Side-chain swaps in a nanobody against the Glomeromycetes protein 3799_t:CDS:1

A threonine near the start of a helix sits at the heart of this site on 3799_t:CDS:1, a Glomeromycetes protein, with a loop on one side and a helical surface of greasy and charged residues on the other. Every structure and outcome here was computed, and no affinity was measured.

The target, possibly a single domain: MNDQISDSNSKPFPVTTRQSARVINGDHTEVLVLGFIDKILVIISQYGSIGSLIYATLEKSPAPLALSPTTASTPLLGIYPTLYQLYVNEIAQLIRNENQGEQRGVVVGLALKERAENEGTLGNTEVFENAMEMIKECKVW

The starting nanobody: EVQLVESGGGLVQAGESLRLSCAASGSIFSYHIAGWYRQPPGKQREGVAAIYSVGIPEYAESVKGRFAISKANAKNTVYLQMNSLRPEDTAVYYCKVSYLFESYWGQGTQVTVSS

Computed backbone of the complex, before any changes:
């Protein structure tokens, strides 16, 4: 009776998947994190699609040499504005800080609504802070 | 651990300026976002300005062009320069710093703008 011993061995899908969803300032926001053998995929979307894709390496210890953390990254698809660079850097730093032995590269998918600034809100800041919390809830590393 | 101390609030007349300071103990240079929020009398707390670790600021539309957020890395301090103050800017102003996956709030400082 060994068919209950290894749930991961009996699954047809070889990928750990975590997801979370919130409404942030009226916008439905989804986070999906997939743990492949050689990559971690982190998707943050407000459009129900992937949008831009950026590859980031988890290089050892750039923090001791810099005032702000930086990450080597390569845009694979779509646009890569400065706000998206912030997401990629912070996600890579989060993973590195929580698991320094993590060897997988990270692919970040970003599809964020362009915000006309709303009165009384820091719209980009609120999305960023909520997204980082959601990614923390979905860690696969 | 981060401890935040705001200062610089007070009573001023419309059109005058104030500069708020938020001094952080510990690693403000490793924060991801630092910002200022305010709670007007009888209203919910609202965002005013934020500055990302890479130096990019974001402002609420109601303060854009009048307020400027900045940081002084050598002093572990975030500033909010508030120019051309209006009575509707009257509020308790709070500093917030996000570090990794934790957020820290200051105690708040009162800003009162009389007509």
């Amino acid at each position: 009776m060994n068919d209950q011993i290894s749930d991961s061995n009996s699954k047809p899908f070889p990928v750990t998947t975590r997801q979370s969803a919130r409404v942030i300032n009226g916008d439905h926001t989804e986070v999906l994190v997939l743990g492949f053998i050689d990559k971690i995929l982190v998707i943050i979307s407000q459009y129900g699609s992937i949008g831009s894709l950026i590859y980031a390496t988890l290089e050892k210890s750039p923090a001791p040499l810099a005032l702000s953390p930086t990450t080597a990254s390569t845009p694979l698809l779509g646009i890569y504005p400065t706000l998206y660079q912030l997401y990629v850097n912070e996600i890579a730093q989060l993973i590195r800080n929580e698991n320094q032995g993590e060897q997988r590269g990270v692919v970040v998918g970003l599809a964020l609504k362009e915000r006309a600034e709303n009165e009384g809100t820091l719209g980009n800041t609120e999305v960023f802070e909520n997204a980082m919390e959601m990614i923390k809830e979905c860690k696969v590393w | 651990e981060v401890q935040l101390v705001e200062s610089g609030g007070g009573l001023v007349q419309a059109g005058e300026s104030l500069r708020l300071s938020c001094a952080a103990s510990g690693s403000i240079f490793s924060y991801h976002i630092a910002g200022w929020y305010r709670q007007p009398p009888g209203k919910q707390r609202e965002g005013v300005a934020a500055i990302y670790s890479v130096g990019i600021p974001e402002y609420a539309e109601s303060v854009k062009g009048r307020f400027a957020i900045s940081k002084a890395n050598a002093k572990n301090t975030v500033y909010l320069q508030m120019n051309s103050l209006r009575p509707e800017d009257t509020a308790v102003y709070y500093c917030k710093v996000s570090y990794l996956f934790e957020s820290y709030w200051g105690q708040g400082t009162q800003v009162t703008v009389s007509s």

Numbering runs sequentially along each chain rather than by an antibody scheme. All swaps were in the nanobody.

Trial 1 combined Phe29Trp and Tyr52Asp. Phe29 in CDR1 grazed the target's Leu67, while Tyr52 in CDR2 lay against its Leu86 and hydrogen-bonded to its Thr125. The variant was expected to be a much weaker binder than the start. No reliable pose emerged. A short, charged aspartate probably suits a leucine neighbor poorly, though the tryptophan may share the blame.

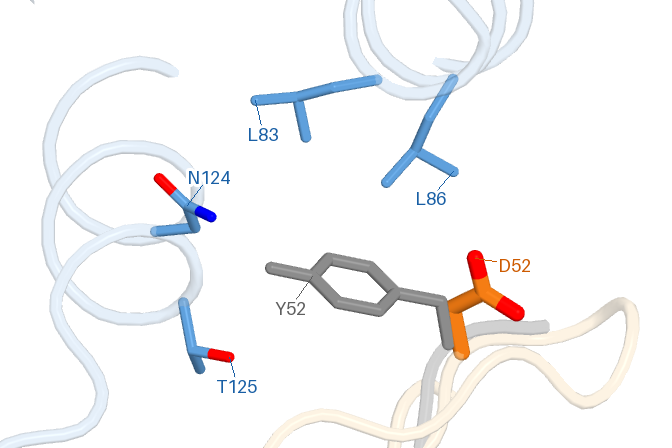
Tyr52Asp on the earlier pose near target Leu86 and Thr125, with the old side chain gray, the new orange and target residues blue. Here and below, any dashes link polar atoms that lie close in one sampled model; only those that persist from model to model count as bonds in the text.

Trial 2 paired Tyr52Ile with Ile33Val, shortening a CDR1 side chain that rested on the target's Thr125, Phe128 and Glu129. Again the prediction was a much weaker binder. The complex could not be modelled confidently; perhaps two smaller side chains left the surface around Thr125 underfilled.

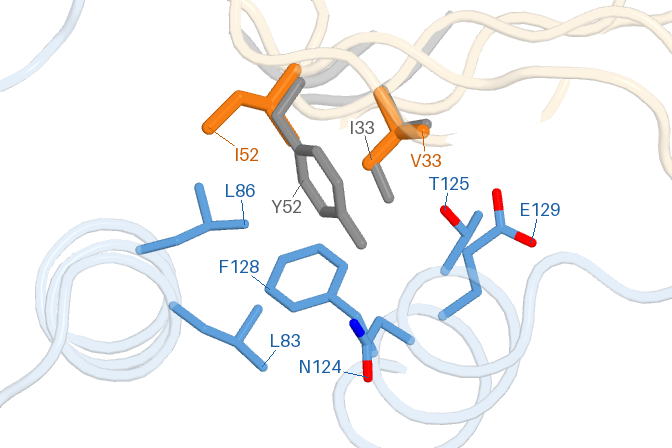
Tyr52Ile and Ile33Val on the earlier pose, near target Leu86, Thr125 and Phe128.

Trial 3 tried Ile33Leu and Tyr52Leu at the same two positions flanking the target's Thr125. This design was expected to bind more weakly than the start. Its placement was uncertain, but since both positions stayed hydrophobic, greasiness alone seemed insufficient.

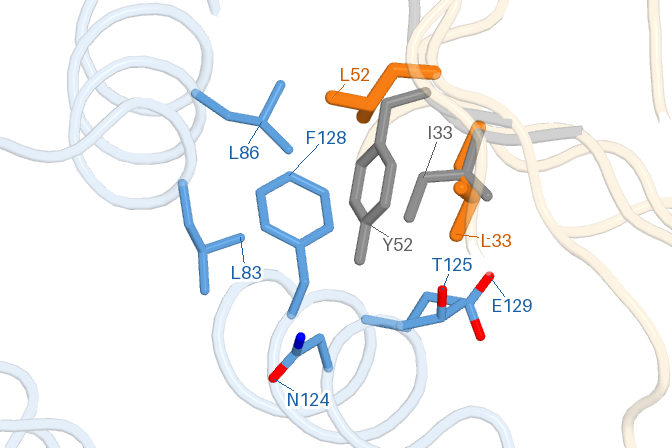
Tyr52Leu and Ile33Leu on the earlier pose, near target Leu86, Thr125 and Phe128.

Trial 4 moved to CDR3 with Lys96Ser and Leu100His. Lys96 formed a salt bridge with the target's Glu129, and Leu100 brushed its Gln93 and Asn97. A weaker binder was predicted. There was no dependable pose. Serine cannot replace the charge pairing, a plausible cost, although the histidine's effect could not be separated.

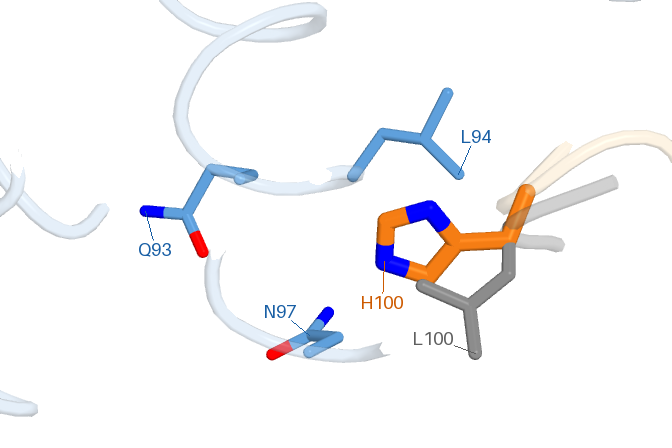
Leu100His near target Gln93, Leu94 and Asn97.

Trial 5 made Ile33Gly alone, removing the side chain that met the target's Thr125, Phe128 and Glu129. The result was expected to be a weaker binder. It found no convincing pose, suggesting that this spot needs nonpolar bulk.

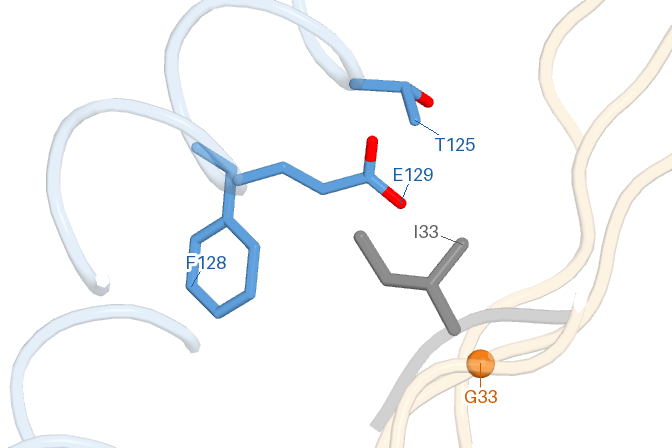
Ile33Gly on the earlier pose, near target Thr125, Phe128 and Glu129.

Trial 6 combined Ser30Gly, at a position without lasting target contact, and Tyr52Phe, removing the hydroxyl from the ring beside the target's Leu86 and Thr125. Predicted to be a stronger binder, it became the best design so far, and both swaps were kept. Phe52 gave up the hydrogen bonds but nestled against the target's Leu83, Leu86, Asn124, Thr125 and Phe128, while the binder's Glu58 gained a hydrogen bond to target Asn124. This largely greasy pocket seemed to favor a plain aromatic ring, though Gly30 may have helped by changing the loop's flexibility.

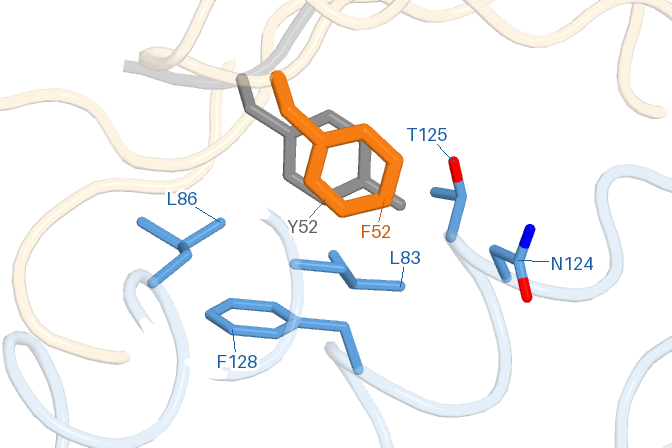
Tyr52Phe among target Leu83, Leu86, Asn124, Thr125 and Phe128.

Trial 7 tested Ile33Arg, where isoleucine still covered the target's Thr125, Phe128 and Glu129. The expectation was a much weaker binder than the best design so far. No trustworthy pose was found. Despite the nearby glutamate, arginine was probably too long and polar for this space.

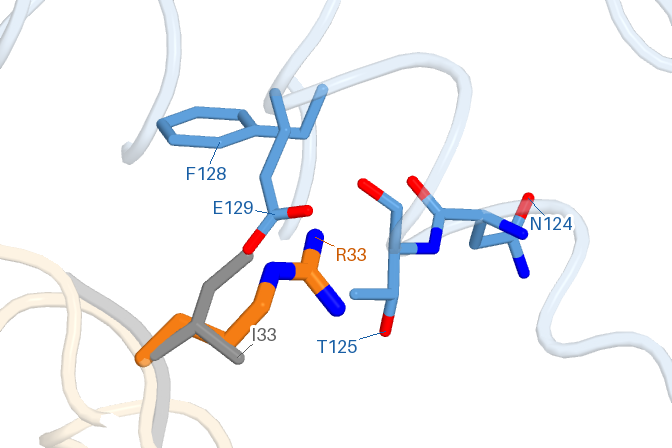
Ile33Arg on the earlier pose, near target Thr125, Phe128 and Glu129.

Trial 8 reversed a CDR2 charge with Glu58Arg. Glu58 touched the target's Leu122 and hydrogen-bonded to the backbone of Gly123, Asn124 and Thr125, and to the latter two side chains. This swap was expected to give a much weaker binder. The pose became uncertain. Exposed backbone NH groups at a helix start welcome a carboxylate, so arginine, itself a hydrogen-bond donor, was likely a poor match.

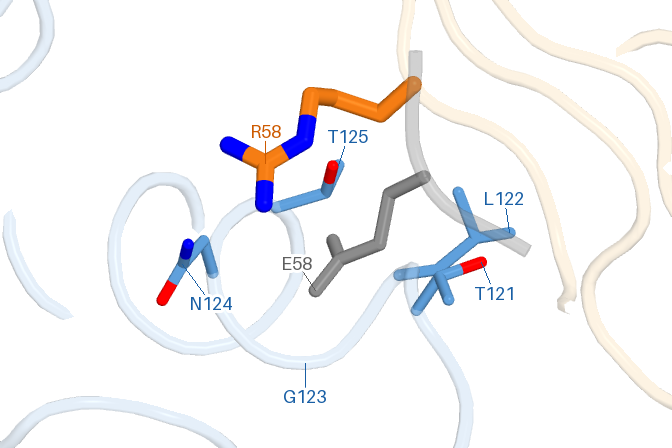
Glu58Arg beside target Leu122, Gly123, Asn124 and Thr125.

Trial 9 combined Gly30His, at a position with no steady contact, and Ile33Arg, replacing the isoleucine against the target's Phe128. A much weaker binder was again predicted. No reliable pose appeared, and the arginine alone had already been enough for that.

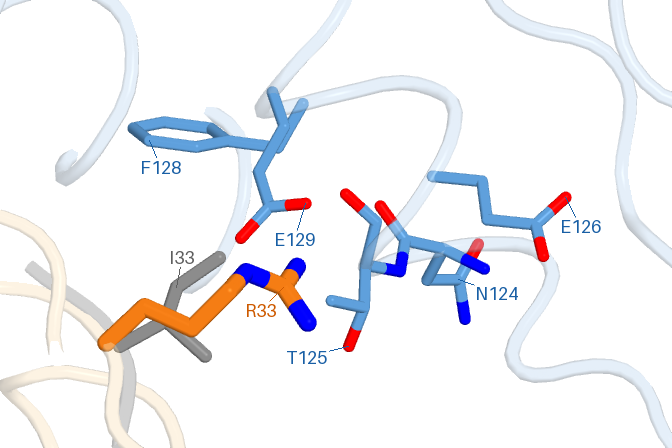
Ile33Arg on the earlier pose, near target Thr125, Glu126, Phe128 and Glu129.

Trial 10 introduced Gly30Tyr and Ala50Tyr. Gly30 had no regular partner, whereas Ala50 in CDR2 sat against the target's Thr125. The pair was expected to make a much weaker binder. The model settled on no clear pose. Crowding at position 50 was a reasonable suspect, but neither swap was tested alone.

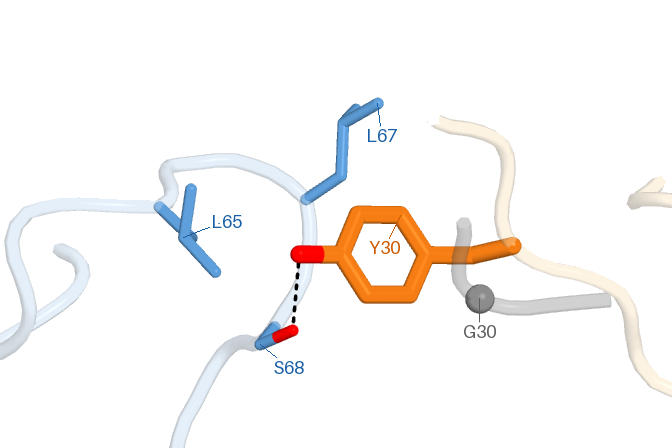
Gly30Tyr near target Leu65, Leu67 and Ser68.

Trial 11 made Leu100Ile, where leucine only skimmed the target's Gln93 and Asn97. Expected to be a much stronger binder, this became the best design so far. Ile100 packed against the target's Leu94 and Met132, and its backbone hydrogen-bonded to Lys136. The binder's Phe101 traded target Met132 for Asn97 and Glu98, and its Ile56 reached target Leu83. Branching closer to the backbone may have seated CDR3 better on the hydrophobic patch.

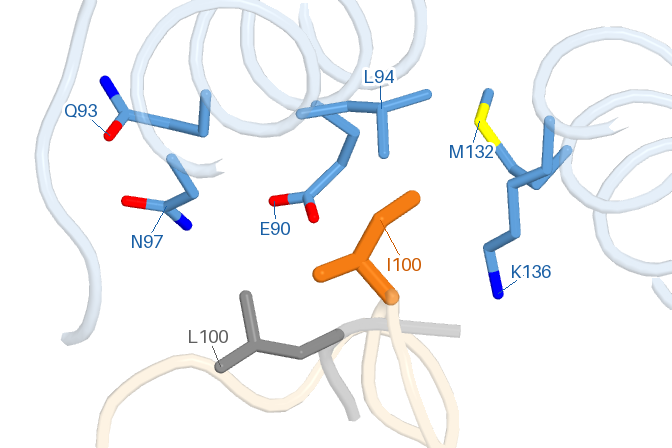
Leu100Ile near target Leu94, Asn97, Met132 and Lys136.

Trial 12 combined His32Tyr and Tyr99Gly. His32 lay against the target's Glu90 and Phe128, and Tyr99 had no consistent contact. The prediction was a stronger binder, so both swaps entered the best design so far. Tyr32 held those contacts and added the target's Leu86 and Met132, while the binder's Ser98 now packed against target Glu129. The larger ring plausibly bridged the helices better, although Gly99 could also have eased the CDR3 turn.

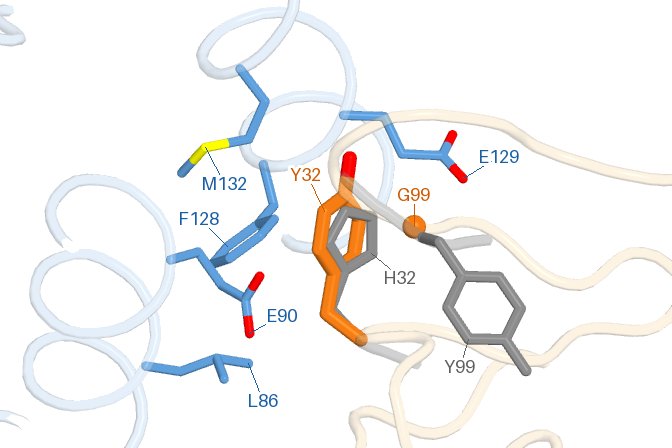
His32Tyr and Tyr99Gly, with target Leu86, Glu90, Phe128, Glu129 and Met132.

Trial 13 made Ile33Leu by itself, at the contact with the target's Thr125, Phe128 and Glu129. It was expected to bind about equally well and was not kept. Leu33 lost Phe128 but retained the other two, and the binder's Tyr32 picked up Glu129. An equally sized hydrophobe thus seemed acceptable, hinting that Tyr52Leu caused the drop in trial 3, though the background differed.

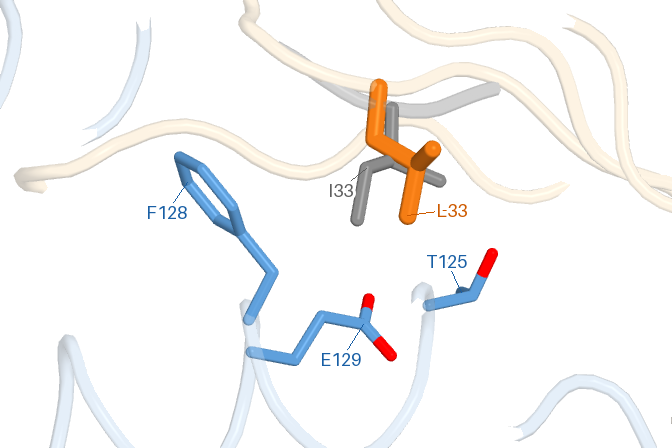
Ile33Leu against target Thr125, Phe128 and Glu129.

Trial 14 tested Phe101Tyr on a ring touching the target's Leu94 and Asn97. Predicted binding was essentially unchanged, and phenylalanine stayed. Tyr101 kept Leu94, left Asn97 and hydrogen-bonded to the target's Glu98, a bond that may merely have replaced ones to water.

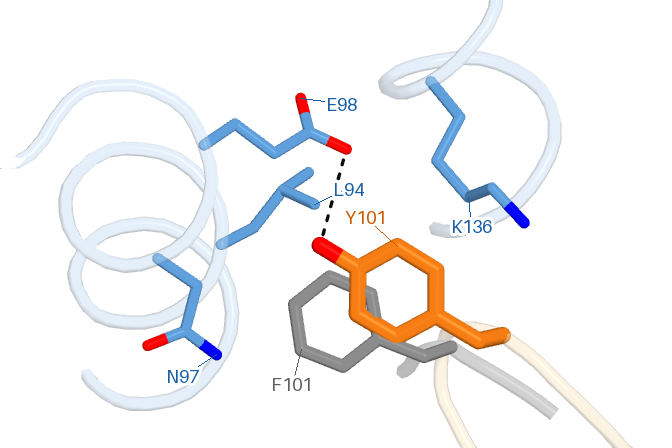
Phe101Tyr near target Leu94, Asn97, Glu98 and Lys136.

Trial 15 paired Tyr31Ile and Pro57Thr, at positions lacking persistent target contact. The variant was expected to be neither a stronger nor a weaker binder, and was set aside. Neither new residue engaged the target. The binder's Ile33 lost target Glu129 and its Phe101 lost target Leu94, without evident cost.

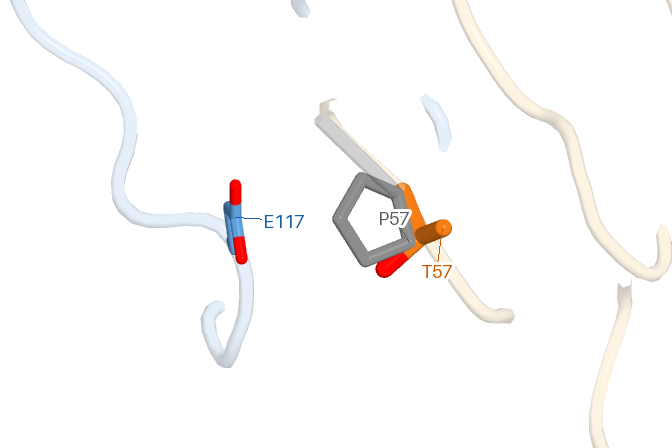
Pro57Thr near target Glu117.

The overall best came from trial 12 and carried Ser30Gly, His32Tyr, Tyr52Phe, Tyr99Gly and Leu100Ile. It had a confidently modelled interface and was expected to be a much stronger binder than the start.

Its sequence: EVQLVESGGGLVQAGESLRLSCAASGSIFGYYIAGWYRQPPGKQREGVAAIFSVGIPEYAESVKGRFAISKANAKNTVYLQMNSLRPEDTAVYYCKVSGIFESYWGQGTQVTVSS

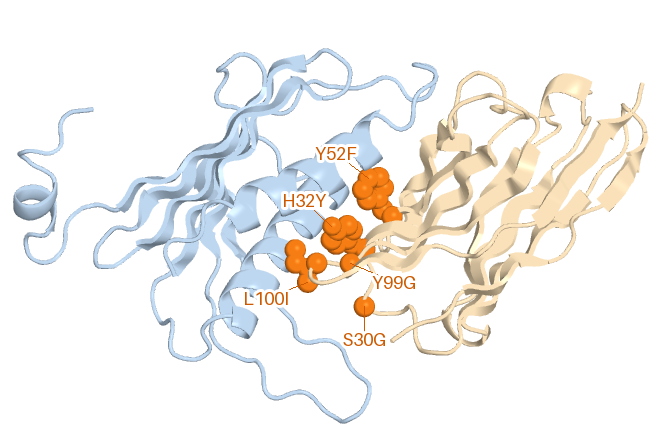
The whole final complex, with the target pale blue, the binder pale orange and side chains that differ from the start as orange spheres.

The predictions favor a binder that surrounds the target's Thr125 with well-fitted nonpolar groups: phenylalanine at 52, isoleucine or leucine at 33, and probably something small at 50. They favor glutamate at 58 for the target's helix start, isoleucine at 100 for its Leu94 and Met132, and tyrosine at 32 across its Leu86 and Phe128. The binder's Lys96 and Ser98 look worth keeping opposite target Glu129, and either phenylalanine or tyrosine serves at 101. They argue against arginine at 33 or 58 and glycine at 33, and, less certainly because those swaps came in pairs, against losing the ring at 52, enlarging 50 or removing the charge at 96.